User: What chemical problem does this site on the PAAR domain-containing protein from Cupriavidus pose for a nanobody?

Target: MKSPIRLGDALEYGGQVTSASPTMKFMSRPLARKGDSALCARHGSTTIAEGNGAFPDQDGRPVAMHHHRCACGCRLISSLQNVHIA

Starting nanobody: QVQLVESGGGLVQAGGSLRLSCAASRSDVSIYYMGWYRQAPGKQRELVADILGDILIGYADSVKGRFTIARDNAKNTAYLQMNSLKPEDTAVYYCNAIPTAHPEDDLWGQGTQVTVSS

Co-folded model of the target and the binder:
Amino acid sequence: MKSPIRLGDALEYGGQVTSASPTMKFMSRPLARKGDSALCARHGSTTIAEGNGAFPDQDGRPVAMHHHRCACGCRLISSLQNVHIA
Amino acid sequence: QVQLVESGGGLVQAGGSLRLSCAASRSDVSIYYMGWYRQAPGKQRELVADILGDILIGYADSVKGRFTIARDNAKNTAYLQMNSLKPEDTAVYYCNAIPTAHPEDDLWGQGTQVTVSS
Repeated sequence: MKSPIRLGDALEYGGQVTSASPTMKFMSRPLARKGDSALCARHGSTTIAEGNGAFPDQDGRPVAMHHHRCACGCRLISSLQNVHIA
Repeated sequence: QVQLVESGGGLVQAGGSLRLSCAASRSDVSIYYMGWYRQAPGKQRELVADILGDILIGYADSVKGRFTIARDNAKNTAYLQMNSLKPEDTAVYYCNAIPTAHPEDDLWGQGTQVTVSS
């Protein structure tokens, strides 16, 4: 499993994730889901377009993972490098 | 409703070990997130380790390789095995849990003191 995306994580050409789960966190930062907002340095305001359907948050929205794409086509970059799978 | 009870704190010499437990008062309530935090005097509370469902485990850089988090889902209990303890690990350790059904109503324990003497 790739690392999850959290609030503030980067896009591949610059920018950051700007919204995330109001309740779900990991390593002290909220988890980002399909449909959350991002600001892309190349394309401006966009949304996260992909998520892992096997990893929903508590309202059923799939958690976004490393290299999932935004609607603008740019990839998300997780700040978590060494995640242990339970 | 559901309460968290921490145990296992105490006084230990540097290099020693302690095992903290955080038990939910009911084992029939689904808990999705469990985490250990600590707060030393004059410092802000910081994450030590957390576990999200049966999916992800994380550690703060300051404890990697020395501390291990685990949980027993049948008992709704999280454990923190603390090895190679250092004086800078001295703090009150708090357990945090987020129930599946009511995630906006997360739970905190009252804390357990860990003191590491040199």

Model: Its loops mix greasy methionines and phenylalanines with charged groups and exposed backbone. A binder has to cover the nonpolar surface without leaving polar atoms buried and unpaired. All structures and effects here are computed predictions, judged at the interface, and none is measured. Numbering is sequential along each chain, without an antibody scheme.

User: Taking the starting nanobody as the baseline, what do Tyr59Lys, Pro99Phe and Thr100Gln do together?

Model: Tyr59 grazes target Met27, while Pro99 and Thr100 brush target Gln58. This mutant is predicted to destabilize the complex greatly. No reliable binding arrangement emerges, and the damage cannot be assigned to one swap.

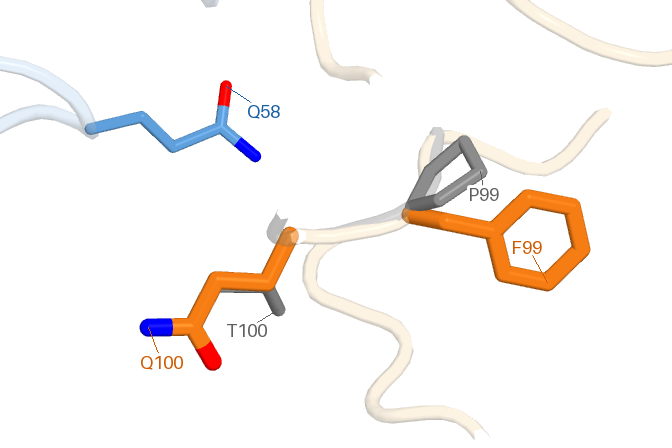
Thr100Gln and Pro99Phe are overlaid on the baseline pose near target Gln58, with old side chains gray, new ones orange and target residues blue. The close-ups each come from a single predicted structure, whose polar contacts are dashed; only those that persist from model to model count as bonds in the text.

User: What about Glu104Tyr, in CDR3?

Model: Glu104 only skims target Thr23. The predicted effect is positive, and this becomes the baseline. Tyr104 lies against target Pro22 and Thr23, whose nonpolar surfaces probably suit a ring better than a carboxylate.

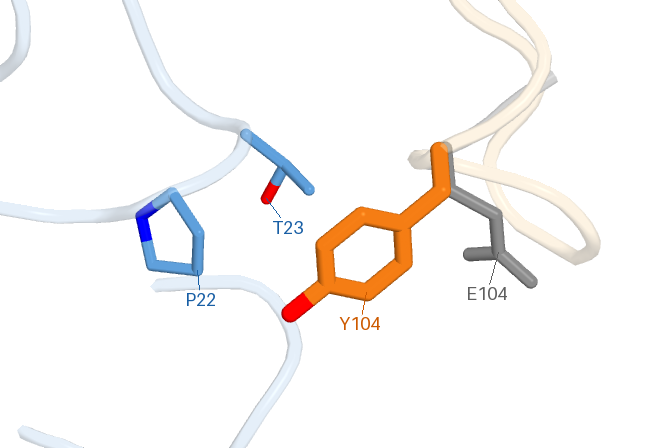
Glu104Tyr is shown with target Pro22 and Thr23.

User: And next door, Pro103Met?

Model: Pro103 rests against target Thr23 and Gln58. The swap is predicted to destabilize the complex. Met103 makes no lasting contact, and Tyr32 loses its packing against target Gln58, although Ala101 gains a backbone hydrogen bond there. Proline's compact ring may fit this turn better.

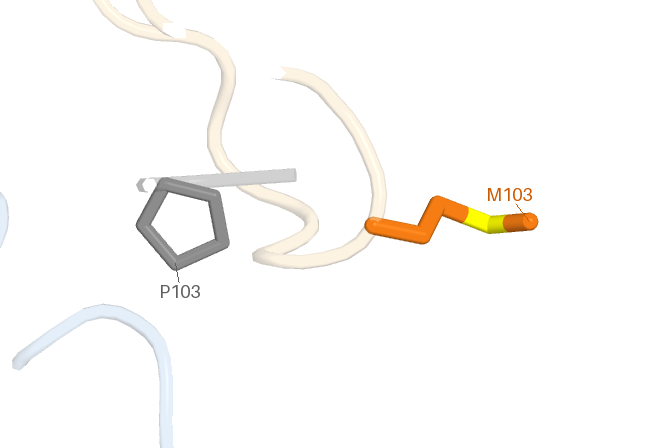
Pro103Met is shown with the old binder overlaid on the new pose.

User: How do Tyr33Ser, Ile57Trp and Pro103Gln fare?

Model: Tyr33 leans on target Lys25, Ile57 pairs its backbone with target His84, and Pro103 meets target Thr23 and Gln58. The predicted effect is neutral, so the baseline stays. Trp57 keeps the pairing and covers target His84 and Ala86. However, Gln103 disengages, Ser33 hardly reaches target Lys25, and Tyr37 loses its hydrogen bond to that lysine. Gains and losses may cancel.

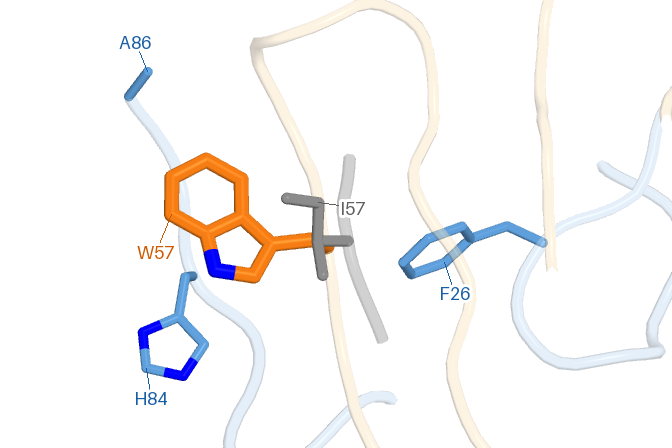
Ile57Trp is shown with target Phe26, His84 and Ala86.

User: What happens with Gly53Arg and Ala101Gly?

Model: Neither original residue holds a consistent contact. Predicted stability is essentially unchanged, and neither swap is kept. Arg53 settles against target Phe55 and the Gly101 backbone hydrogen-bonds to target Gln58, so new contacts alone do not guarantee a gain.

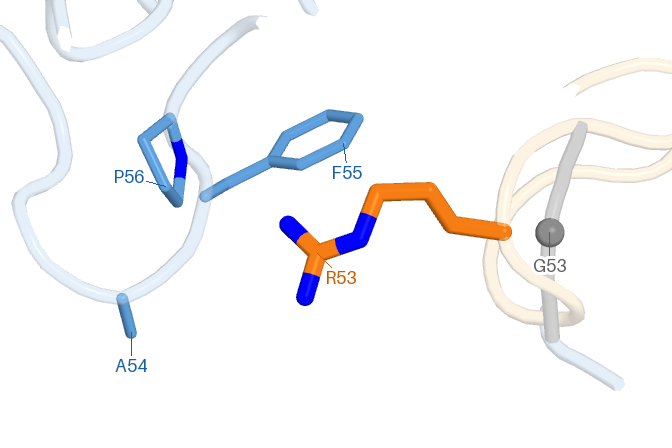
Gly53Arg is shown with target Ala54, Phe55 and Pro56.

User: And Tyr59Ile alone?

Model: Tyr59 lightly touches target Met27 and His84. The predicted effect is strongly negative, with no dependable docked structure. Such light contacts do not explain it; the tyrosine may support the nanobody's own shape around CDR2.

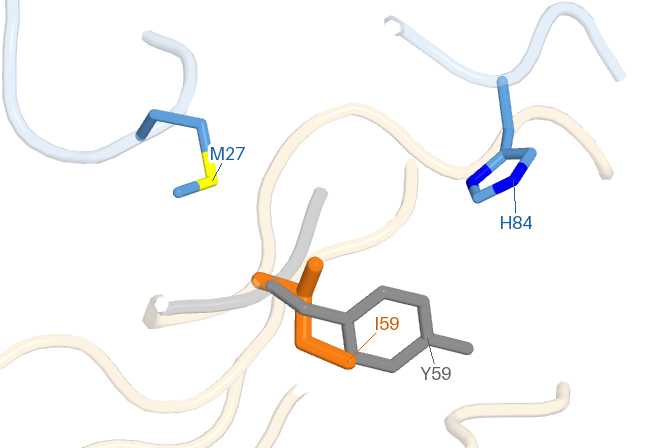
Tyr59Ile is overlaid on the baseline pose near target Met27 and His84.

User: What about Tyr32Leu, Asp54Gln and Leu56Gly?

Model: Tyr32 hydrogen-bonds to target Gln58 and the Thr23 backbone, and lies against target Met24. Asp54 grazes target Ala86, and Leu56 nestles among target Pro4, Phe26 and Phe55. Together the swaps are predicted to destabilize the complex. Leu32 and Gln54 lose contact, Gly56 retains only glancing ones, and Ile55 loses its backbone pairing with target Ala86. Emptying the hydrophobic patch plausibly contributes.

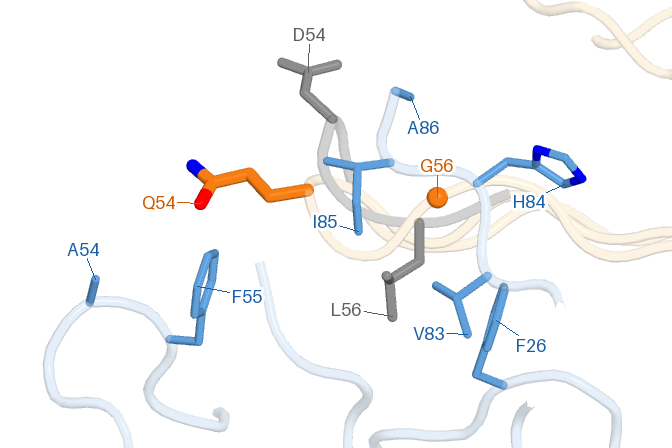
Leu56Gly and Asp54Gln are shown with target Phe26, Phe55, Val83 and Ala86.

User: What does Leu52Lys do?

Model: Leu52 sits against target Met24 and Phe55. The swap is predicted to destabilize the complex severely, leaving no trustworthy pose. Burying a charge among these greasy side chains is the likely cost.

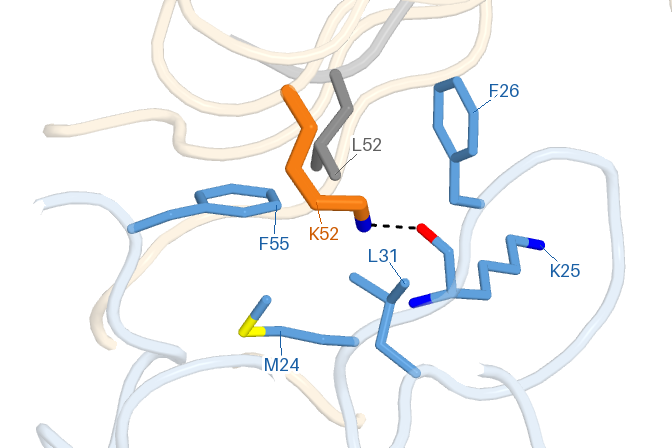
Leu52Lys is shown with target Met24, Phe26, Leu31 and Phe55.

User: Suppose Gly53Arg is paired with Ile57Phe?

Model: Gly53 has no regular partner, and Ile57 bonds through its backbone to target His84. This pair is predicted to stabilize the complex, and both enter the baseline. Arg53 lies on target Phe55 and hydrogen-bonds to the target Pro56 backbone. Phe57 keeps the pairing and covers target His84 and Ala86, while Leu52 gains target Phe26 and Leu31. The ring may matter, since Arg53 brought no gain alongside Gly101, but neither swap is isolated.

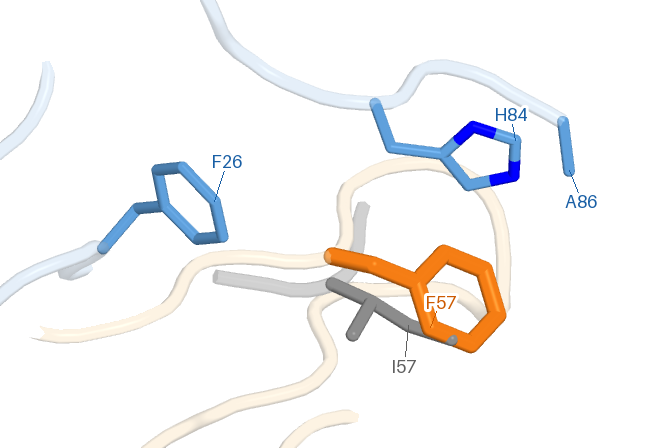
Ile57Phe is shown with target Phe26, His84 and Ala86.

User: How about Tyr32Thr with Asp106Glu?

Model: Tyr32 engages target Thr23, Met24 and Gln58, while Asp106 scarcely reaches target Lys25. The predicted effect is neutral, and the baseline stands. The longer Glu106 forms a salt bridge with target Lys25, perhaps offsetting Thr32, which merely brushes target Met24.

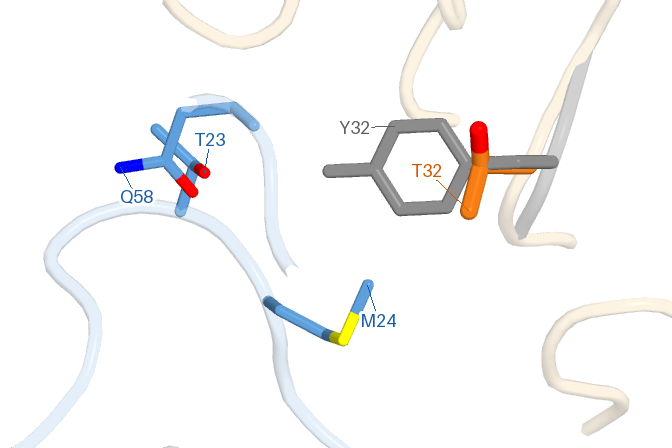
Tyr32Thr is shown with target Thr23, Met24 and Gln58.

User: And Tyr32Thr with Ala101Gly?

Model: Tyr32 starts with those same contacts, and Ala101 with nothing persistent. Predicted stability hardly moves, so neither is adopted. Here Thr32 touches and hydrogen-bonds to target Gln58, Gly101 stays uninvolved, and Phe57 slips off target Ala86. A small hydroxyl-bearing residue seems tolerable at 32.

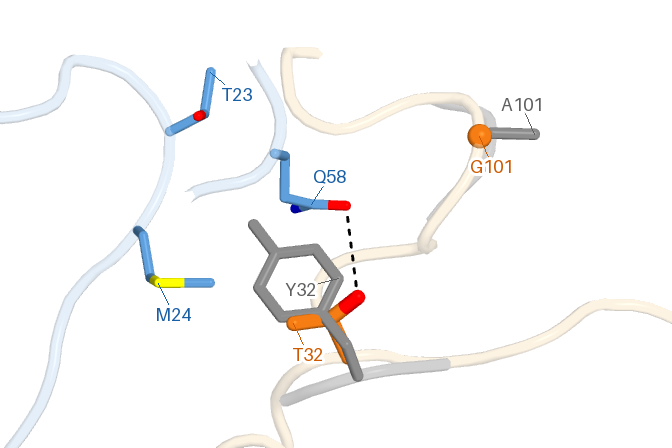
Tyr32Thr and Ala101Gly are shown with target Thr23, Met24 and Gln58.

User: What of Tyr32Ala, Tyr33Lys and Gly58Ser?

Model: Tyr32 meets target Thr23, Met24 and Gln58, Tyr33 flanks target Lys25, and Gly58 skims target Phe26 and Met27. The predicted effect is heavily negative. No credible arrangement remains to inspect. Lys33 could repel target Lys25, though lost packing at 32 or crowding at 58 could also contribute.

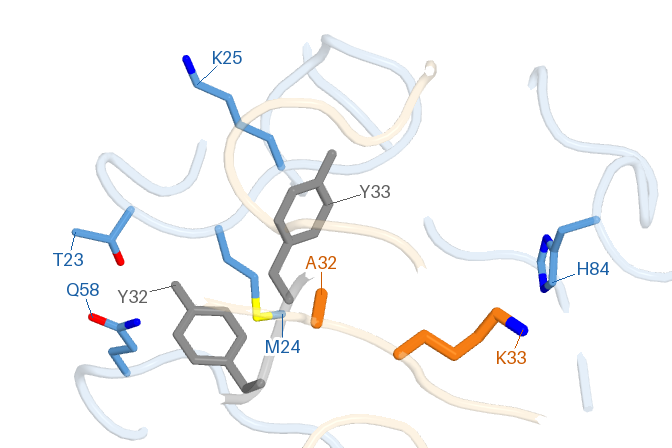
Tyr32Ala and Tyr33Lys are shown with target Thr23, Met24, Lys25 and Gln58.

User: What do Phe57Gly and Tyr59Phe do?

Model: Phe57 covers target His84 and Ala86, and Tyr59 grazes target Met27. They are predicted to destabilize the complex sharply. Gly57 keeps only the backbone pairing, Phe59 still grazes the methionine, and Arg53 loses its hydrogen bond to target Pro56. Losing the ring at 57 probably hurts, but the missing hydroxyl at 59 may too.

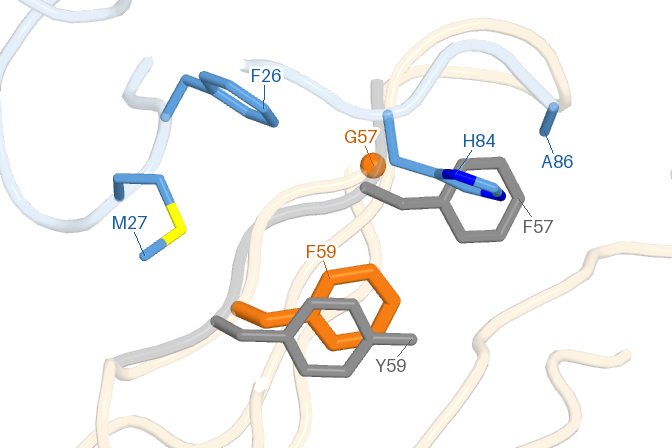
Phe57Gly and Tyr59Phe are shown with target Phe26, Met27, His84 and Ala86.

User: And Ile31Phe, Thr100Asp and Asp106Glu?

Model: Ile31 and Thr100 have no stable partners on the target, and Asp106 just reaches target Lys25. The predicted effect is positive, and all three join the baseline. Glu106 forms the salt bridge, Ile98 leaves that lysine, and Phe31 and Asp100 remain unengaged. Charge pairing is the visible explanation, though indirect help from the other swaps is possible.

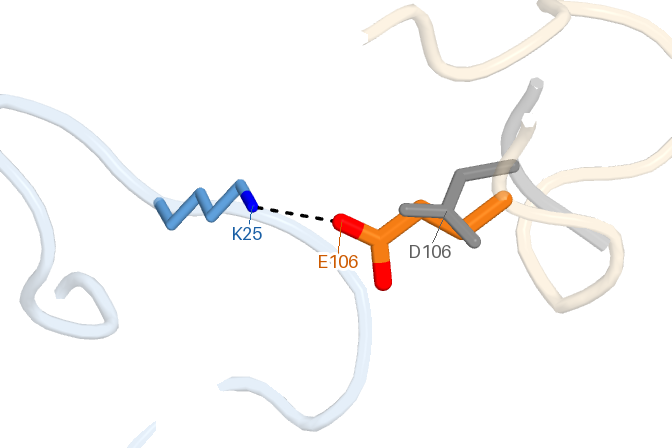
Asp106Glu is shown with target Lys25.

User: What about Ile55Leu, Leu56Ile and Tyr104Ala?

Model: Ile55 touches target Phe55 and pairs with the target Ala86 backbone. Leu56 fills the patch around target Phe26, Val83 and Ile85, and Tyr104 covers target Pro22 and Thr23. The mutant is predicted to destabilize the complex greatly. Leu55 trades target Phe55 for Met1, Ile56 loses target Ile85, and Ala104 hardly touches anything. Both altered branching and the lost ring may loosen the fit.

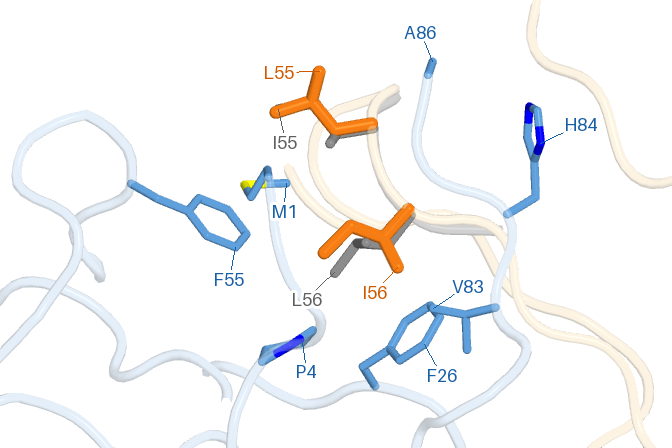
Leu56Ile and Ile55Leu are shown with target Met1, Pro4, Phe26, Phe55 and Val83.

User: How do Arg53Lys, Asn96Ser and Tyr104Leu compare?

Model: Arg53 contacts target Met24, Phe55 and the Pro56 backbone, Asn96 hydrogen-bonds to target Lys25, and Tyr104 spans target Pro22 and Thr23. Little change is predicted, and the baseline holds. Lys53 reproduces arginine's contacts, probably because both have a long stalk ending in a hydrogen-bond donor. Leu104 retains target Thr23, and Ser96 loses its bond at no evident net cost.

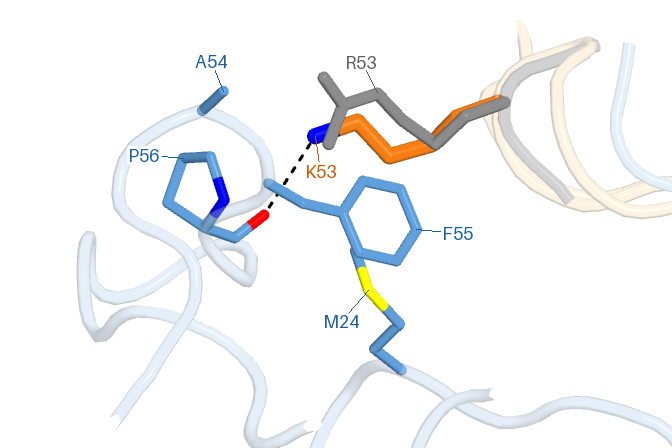
Arg53Lys is shown with target Met24, Phe55 and Pro56.

User: And Tyr32Ile, Phe57Ile and Asp100Thr?

Model: Tyr32 bonds to the target Thr23 backbone and rests on target Met24 and Gln58. Phe57 covers target His84 and Ala86, and Asp100 is unengaged. The predicted effect is negative. Ile32 only brushes target Met24, Ile57 keeps just its backbone pairing, and Thr100 stays free, though Ile98 regains target Lys25. The lost aromatic contacts are the likeliest cause.

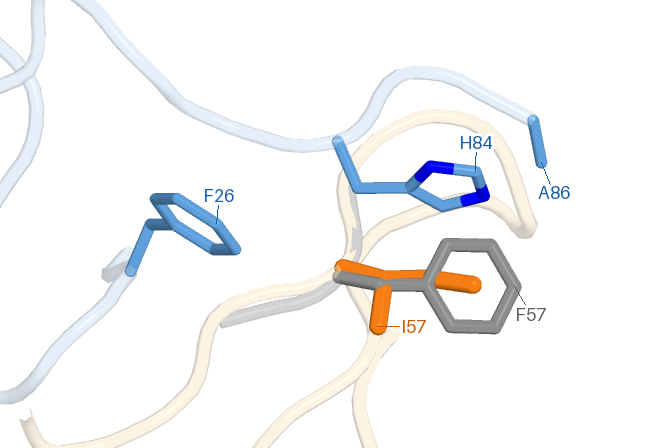
Phe57Ile is shown with target Phe26, His84 and Ala86.

User: Which design is best overall, and what does this target want?

Model: The best carries Ile31Phe, Gly53Arg, Ile57Phe, Thr100Asp, Glu104Tyr and Asp106Glu. It is predicted to form a much more stable complex than the start, with a confidently modelled interface.

Final nanobody: QVQLVESGGGLVQAGGSLRLSCAASRSDVSFYYMGWYRQAPGKQRELVADILRDILFGYADSVKGRFTIARDNAKNTAYLQMNSLKPEDTAVYYCNAIPDAHPYDELWGQGTQVTVSS

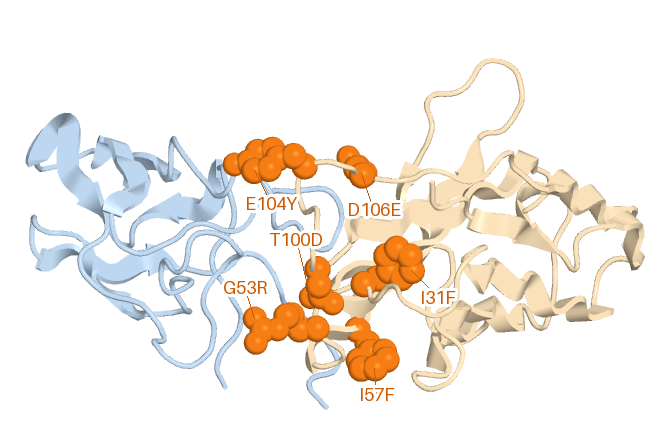
The final complex shows the target in pale blue, the binder in pale orange and the changed side chains as orange spheres.

The predictions favor a hydrophobic CDR2, with Leu52, Ile55 and Leu56 fitted to the patch around target Phe26 and Phe55. The backbones of binder 55 and 57 pair with target Ala86 and His84, preferably with phenylalanine at 57. Arginine or lysine suits 53, where its tip can reach the target Pro56 backbone. Leu47 and Asp50 meet target Met27 in the final model but are never varied.

Around target Lys25, the favored design offers Tyr33 for packing, Tyr37 and Asn96 for hydrogen bonds, and Glu106 for a salt bridge. Near target Thr23, it uses Pro103, tyrosine at 104 and tyrosine at 32, with leucine and threonine respectively tolerated at those tyrosines in combination.

The predictions argue against a charge at 52, methionine at 103 and replacing Tyr59, despite its light contact. With less certainty, because the swaps come in groups, they also disfavor lysine at 33, purely aliphatic residues at 32, altered branching at 55 and 56, and tiny side chains at 56, 57 or 104.